Q: The target is a methyltransferase, or possibly one domain of it: MSGQETAREFTSQMAVRRGRWRLYVALLGTTERWPEHSFNRALPVPTFTERADALSALGFELLPGAEWTWTEDSETHGDPSSAVLLIAETRVRSRAGVGA

The starting minibinder is: SERERKKEELRAVLIKIFEHLGGVPEEEIDKKLIDEAVEKLMELVEKGDVDFNKVYEIMRELMEKMGVHMEMQAVTKLVQEALLDAMQ

Folding the sequences together gives this model.
């Protein structure tokens, strides 16, 4: 009988490509498809509420105290004049009673 | 076998990175290149040498061969996380 469970943590990422922000949850220990939500726009960047609502719809929630962190890169390796790639990520867990 | 299961899971991670972050339909992903990268990554796991820079170099080479560039810090971190899970 497992009476103490820590919710499994996952990385969620949000990235823009071809004018559309997409948010997904990386399921690393499985071959299953990753849950994904598309915001269908480049601007404005999805708000914290919109991201949280998307995660909830996918069956997930932010870990307590988790923040979105951003990284960037050049679209063409070694070419600083190329477009900038942007990605945000955070830590999430399954919502109670969801994901079965 | 456990090793084969870990390879299948890592293979799936790479395919999904190109699909979700790279925007490449799964059927257009060159699975031969993916399998080559999986073998290199599994060697790091087997040696217990899952260093960020080593993972970075493998992924950078894969992206160049695939002709699809993605944000390298986030990709490398995600792949490294998957490999560290495989070591446990």
């Amino acid at each position: 009988m497992s009476g103490q469970e820590t919710a499994r943590e996952f990385t969620s990422q949000m990235a823009v490509r071809r004018g559309r922000w997409r948010l997904y949850v990386a399921l690393l220990g499985t071959t299953e498809r990753w849950p994904e939500h598309s915001f269908n726009r480049a601007l404005p960047v999805p708000t914290f509420t919109e991201r949280a609502d998307a995660l909830s719809a996918l069956g997930f929630e932010l870990l307590p105290g988790a923040e979105w962190t951003w990284t960037e890169d050049s679209e063409t390796h070694g070419d600083p004049s190329s477009a900038v790639l942007l990605i945000a990520e955070t830590r999430v867990r399954s919502r109670a009673g969801v994901g079965a | 076998s456990e090793r084969e299961r870990k390879k299948e899971e890592l293979r799936a991670v790479l395919i999904k990175i190109f699909e979700h972050l790279g925007g490449v339909p799964e059927e257009e992903i060159d699975k031969k290149l993916i399998d080559e990268a999986v073998e290199k990554l599994m060697e790091l796991v087997e040696k217990g040498d899952v260093d960020f820079n080593k993972v970075y170099e493998i992924m950078r080479e894969l992206m160049e061969k695939m002709g699809v560039h993605m944000e390298m810090q986030a990709v490398t971190k995600l792949v490294q996380e998957a490999l560290l899970d495989a070591m446990q």

A: Every binding outcome here is computed from predicted structures; nothing is measured.

Q: What does the binder substitution K16R do?

A: It makes a far better predicted binder, which becomes the working design. In helix 1, lysine and arginine both hydrogen-bond to the backbone of target T31 and E32 and rest against W34. Arginine also lies against target R33, despite their like charges, and binder H69 gains contact with target E75. The flat guanidinium group may suit this surface better than lysine's amine.

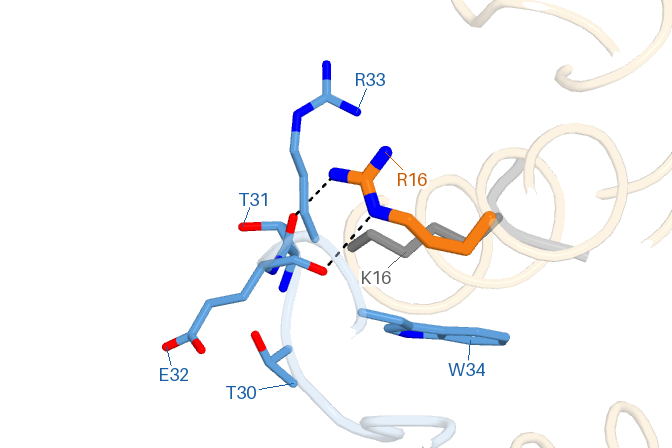
K16R beside target T31, E32, R33 and W34, with the old side chain gray, the new one orange and target residues blue. In every panel, a dashed line is a polar contact in that particular model; some don't hold up in repeat predictions, and the text doesn't count them.

Q: What about M72I, in helix 4?

A: It is predicted to be harmless but no help, so methionine stays. M72 hydrogen-bonds through its backbone to target D73, whereas isoleucine only grazes that residue. The bond appears dispensable.

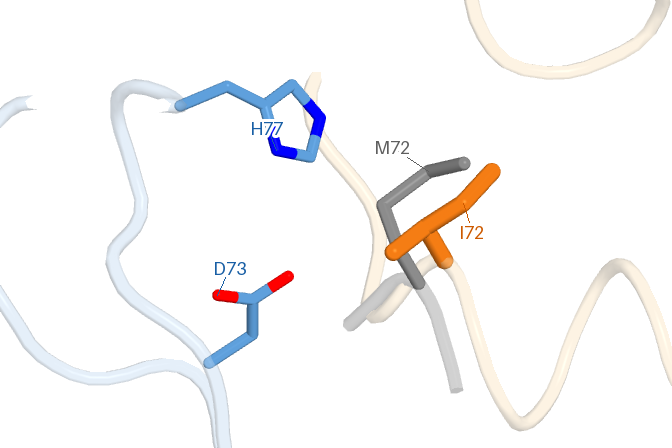
M72I near target D73 and H77.

Q: How does R16V compare with the working design?

A: This mutant is far less likely to bind, by the model, and R16 stays. Valine still touches target W34 but loses the R33 contact and the bonds to T31 and E32. Binder E9 and L21 also lose packing. A short side chain without hydrogen-bond donors probably cannot secure this target loop.

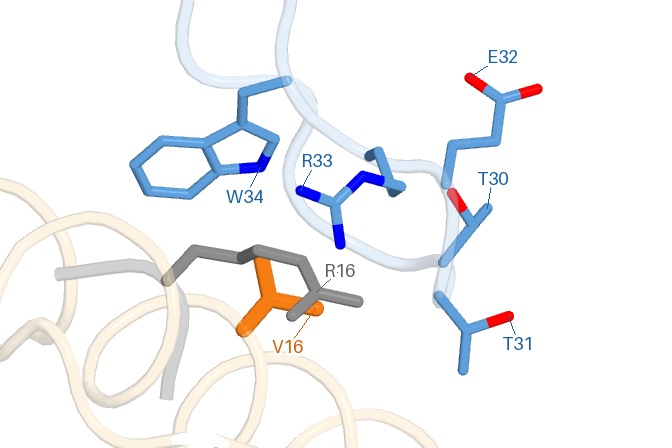
R16V beside target T31, E32, R33 and W34.

Q: And M70A, in the loop before helix 4?

A: Expected affinity hardly changes, and the substitution is not kept. Methionine only skims target R17 and L85, and alanine still skims L85, so there seems to be little packing to lose.

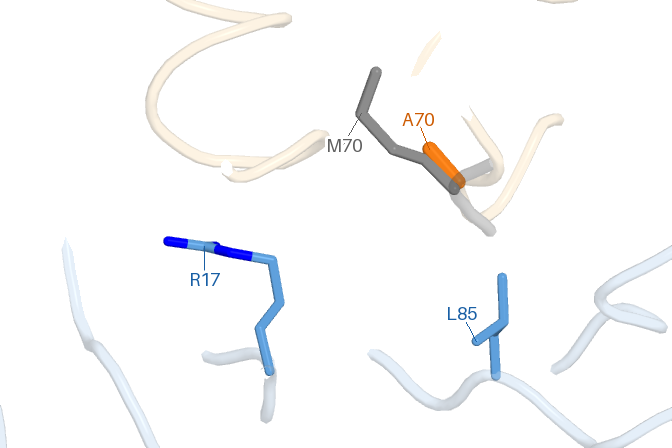
M70A near target R17 and L85.

Q: What happens with E9W, in helix 1?

A: It is predicted to be harmful, so E9 remains. Tryptophan meets the same target residues as glutamate, G29 and T30, while binder I17, Q73 and L78 each lose a contact. The large ring may shift the fit without finding a new partner.

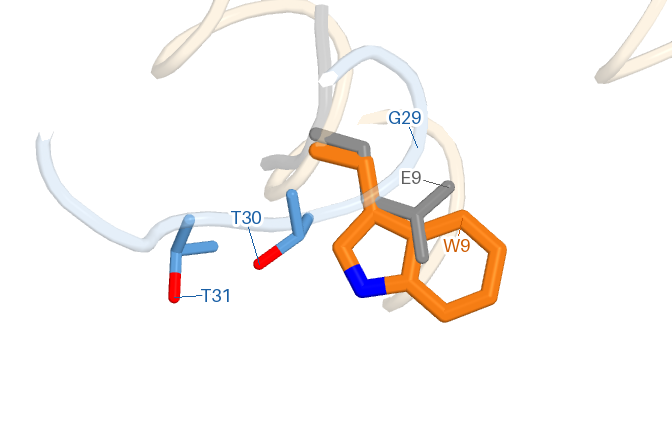
E9W beside target G29, T30 and T31.

Q: How does L78E fare, in helix 4?

A: It is expected to reduce affinity sharply and is dropped. Leucine sits among target T11, A26, L28 and W34. The mutant cannot be placed reliably on the target, so its contacts are unknown, but burying a charge in this largely nonpolar patch is probably costly.

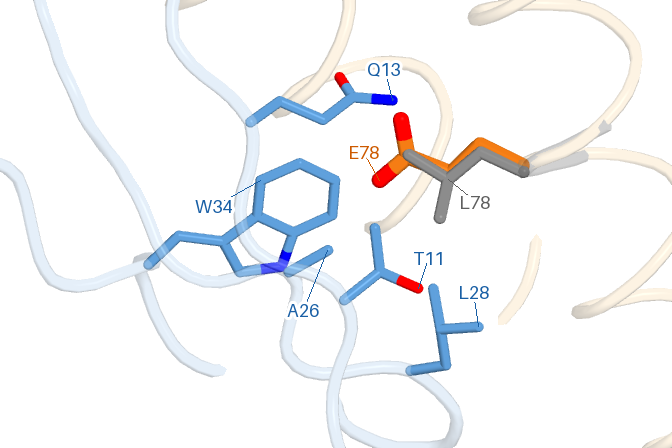
L78E laid onto the working design's pose, with target T11, A26, L28 and W34.

Q: What about E71I/D85Q together?

A: The pair is predicted to be advantageous and joins the working design. In the binder's loop, E71 hydrogen-bonds to target T71 but lies near the like charge of target D73. Isoleucine gives up that bond, removes the repulsion and extends the packing to target L85 and L86. In helix 4, D85 scarcely reaches target G29, whereas Q85 rests on target L28. Either substitution could account for the gain.

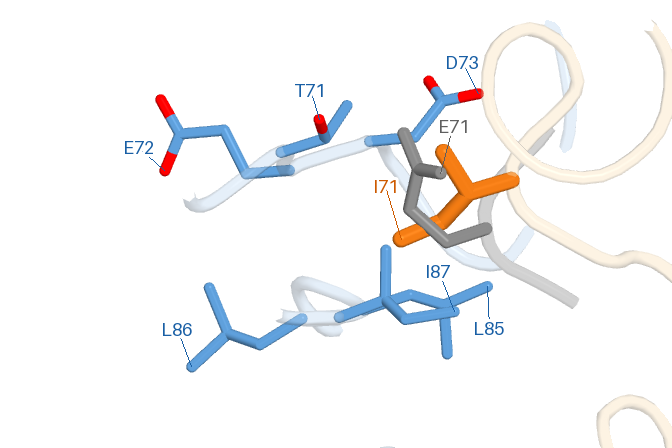
E71I among target T71, D73, L85, L86 and I87.

Q: And M70D/L78Y?

A: That gives a much poorer predicted binder, and neither substitution is kept. Unlike the loosely placed methionine, D70 forms a salt bridge with target R17 and a backbone hydrogen bond with target E75. Y78 retains leucine's contacts with target T11, Q13 and W34 and adds A26. Binder I71, however, loses target D73 and L86. These contacts do not readily explain so large a drop, and neither substitution can be blamed alone.

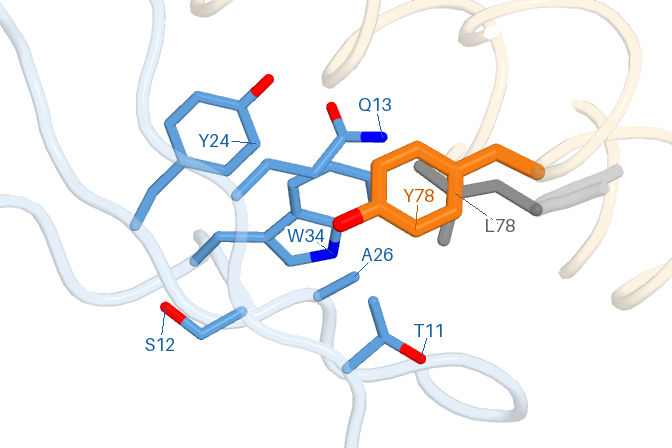
L78Y among target T11, Q13, A26 and W34.

Q: What does H20L do, in helix 1?

A: It is predicted to be tolerated, without a gain, so H20 stays. Histidine lies against target Y24 and W34 and hydrogen-bonds to E36. Leucine loses E36, keeps both aromatic neighbours and touches target R22, suggesting that packing can stand in for the hydrogen bond.

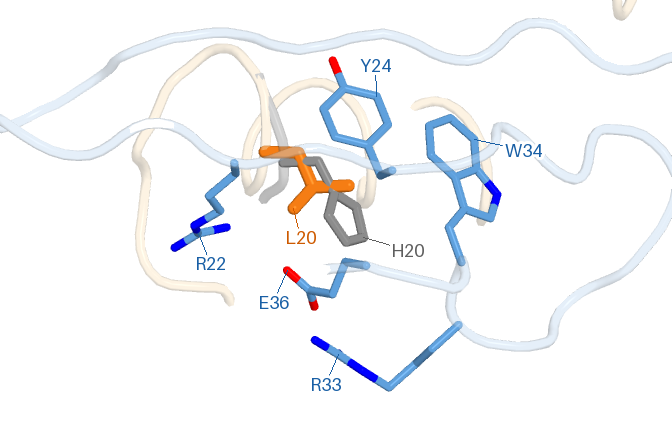
H20L beside target R22, Y24, W34 and E36.

Q: And H20W at the same position?

A: This one is less likely to bind, by the model, and is set aside. Tryptophan keeps histidine's neighbours and adds target R22, but makes no hydrogen bond to E36. Binder R16 loses its bond to target E32, and binder G22 its bond to target R17. Leucine also forfeits the E36 and E32 bonds, so the likelier problem is bulk disturbing the backbone around G22.

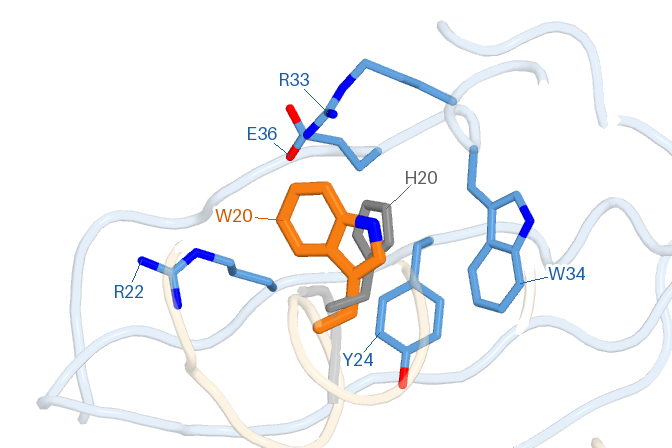
H20W beside target R22, Y24, W34 and E36.

Q: How about L21Y, one residue along?

A: It is expected to enhance affinity and is carried into the working design. Tyrosine preserves leucine's backbone bond to target R17 and its contact with I87, while exchanging target Y24 for A15. Binder I17 also regains target W34. The ring may cover this part of the target's strands more fully.

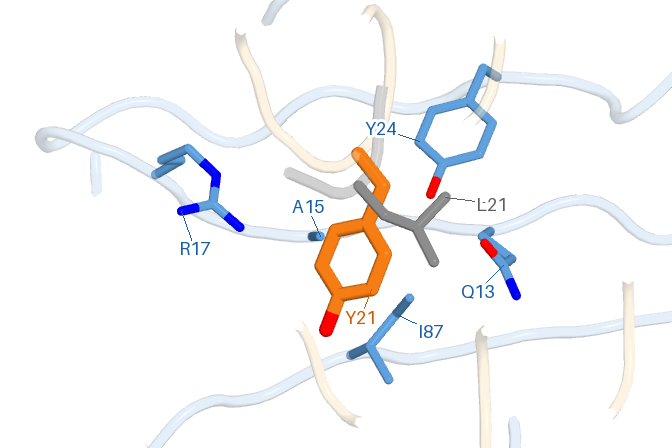
L21Y among target A15, R17, Y24 and I87.

Q: What comes of A74S, in helix 4?

A: Predicted binding stays about level, and alanine is retained. Both small side chains sit against target I87, and the hydroxyl finds no new partner.

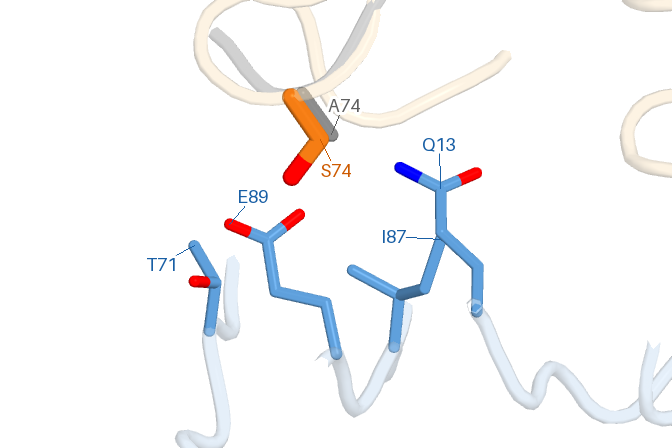
A74S near target Q13, T71, I87 and E89.

Q: What about E9I/R16Y?

A: Together they are predicted to be harmless, with no advantage, so the working design stands. I9 touches target G29 and T30, as glutamate does. Y16 loses arginine's bond to target E32 but keeps the one to T31 and lies along E32, R33 and W34. Tyrosine may reproduce much of arginine's flat contact, although the two substitutions could offset each other.

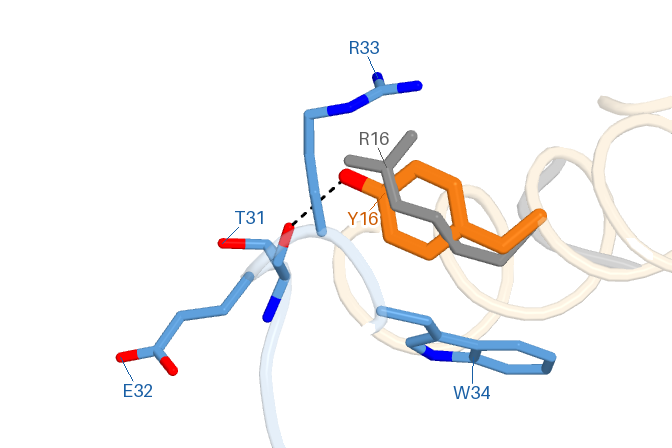
R16Y beside target T31, E32, R33 and W34.

Q: How does Y21R fare?

A: It is predicted to be severely damaging, and Y21 stays. Arginine keeps only target I87, losing the A15 contact and the backbone bond to R17. A positive charge probably sits badly between nonpolar residues and that target arginine.

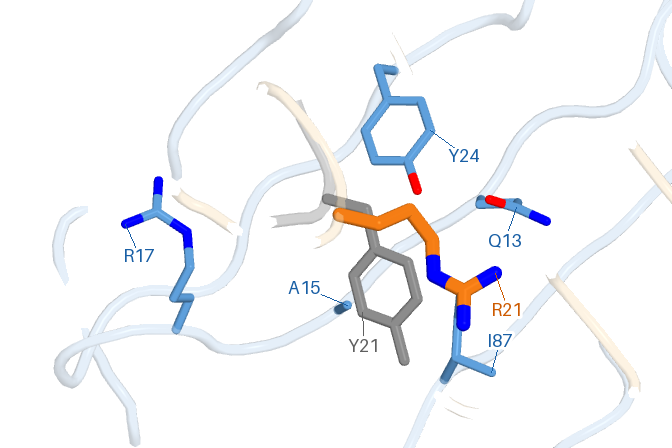
Y21R among target A15, R17, Y24 and I87.

Q: And Y21Q/I71H?

A: The mutant is about as likely to bind as the working design, by the model, and is not adopted. Q21 loses target A15 but holds I87 and the backbone bond to R17. H71 keeps most of isoleucine's packing and adds hydrogen bonds to target T71, while the backbones of binder M72 and Q73 bond to target D73. Gains at one site may mask a loss at the other.

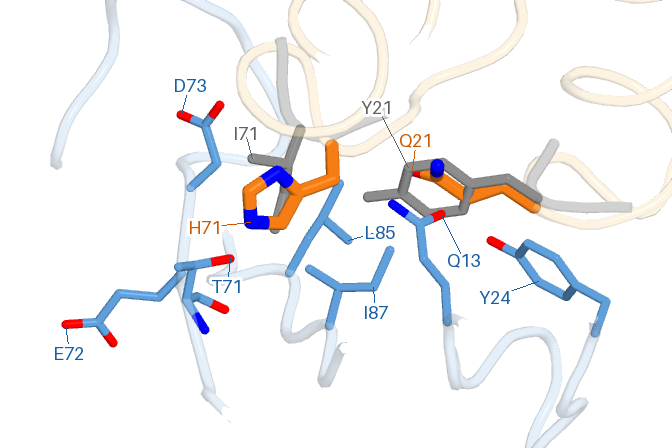
Y21Q/I71H with target Y24, T71, D73, L85 and I87.

Q: What does G23Y do, in the loop after helix 1?

A: It leaves expected affinity much the same, so glycine stays. G23 bonds through its backbone to target R18. Tyrosine instead lies against target R17, R18 and R22, and binder G22 loses its bond to R17. The added packing may just balance the lost bonds.

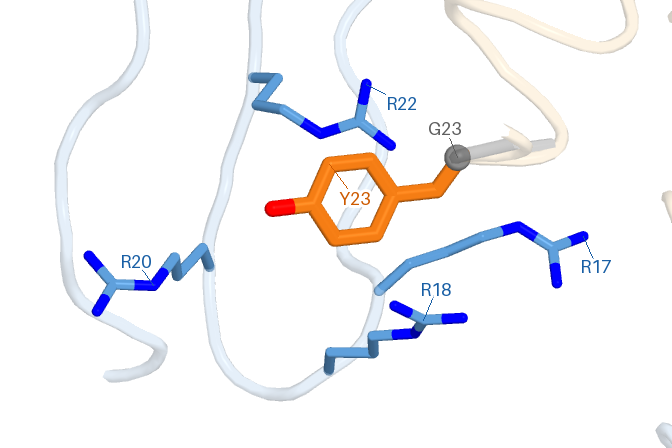
G23Y near target R17, R18 and R22.

Q: Which design comes out best overall?

A: The one carrying K16R/L21Y/E71I/D85Q, a far better predicted binder than the start, with a confidently modelled interface: SERERKKEELRAVLIRIFEHYGGVPEEEIDKKLIDEAVEKLMELVEKGDVDFNKVYEIMRELMEKMGVHMIMQAVTKLVQEALLQAMQ

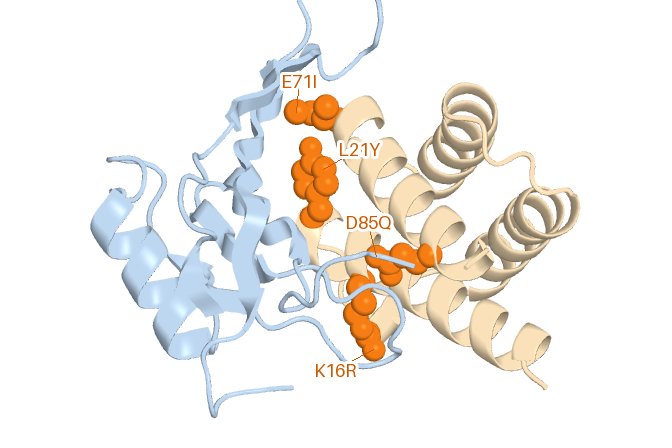
The whole final complex, with the target pale blue, the binder pale orange and side chains that differ from the start as orange spheres.

Q: What does this target want from a binder?

A: The predictions favor packing across its strands and hydrogen bonds to the neighbouring loop. Binder position 16 does best with a long, flat-ended donor that reaches the target's T31 backbone and lies along R33 and W34: arginine, or possibly tyrosine. Position 21 favors tyrosine against target A15 and I87, with its backbone bonded to R17. Position 20 accepts a medium-sized histidine or leucine against target Y24 and W34, and leucine suits position 78, by target T11 and A26.

An uncharged residue at binder 71, near target D73, also looks favorable, though that evidence comes only from paired substitutions. Binder E19 and E26 form modelled salt bridges with target R33, as do binder K77 and E81 with target E89 and R91, but no mutant tests them.

The predictions disfavor valine or lysine at 16, arginine at 21, glutamate at 78, tryptophan at 9 or 20, and the M70D/L78Y combination.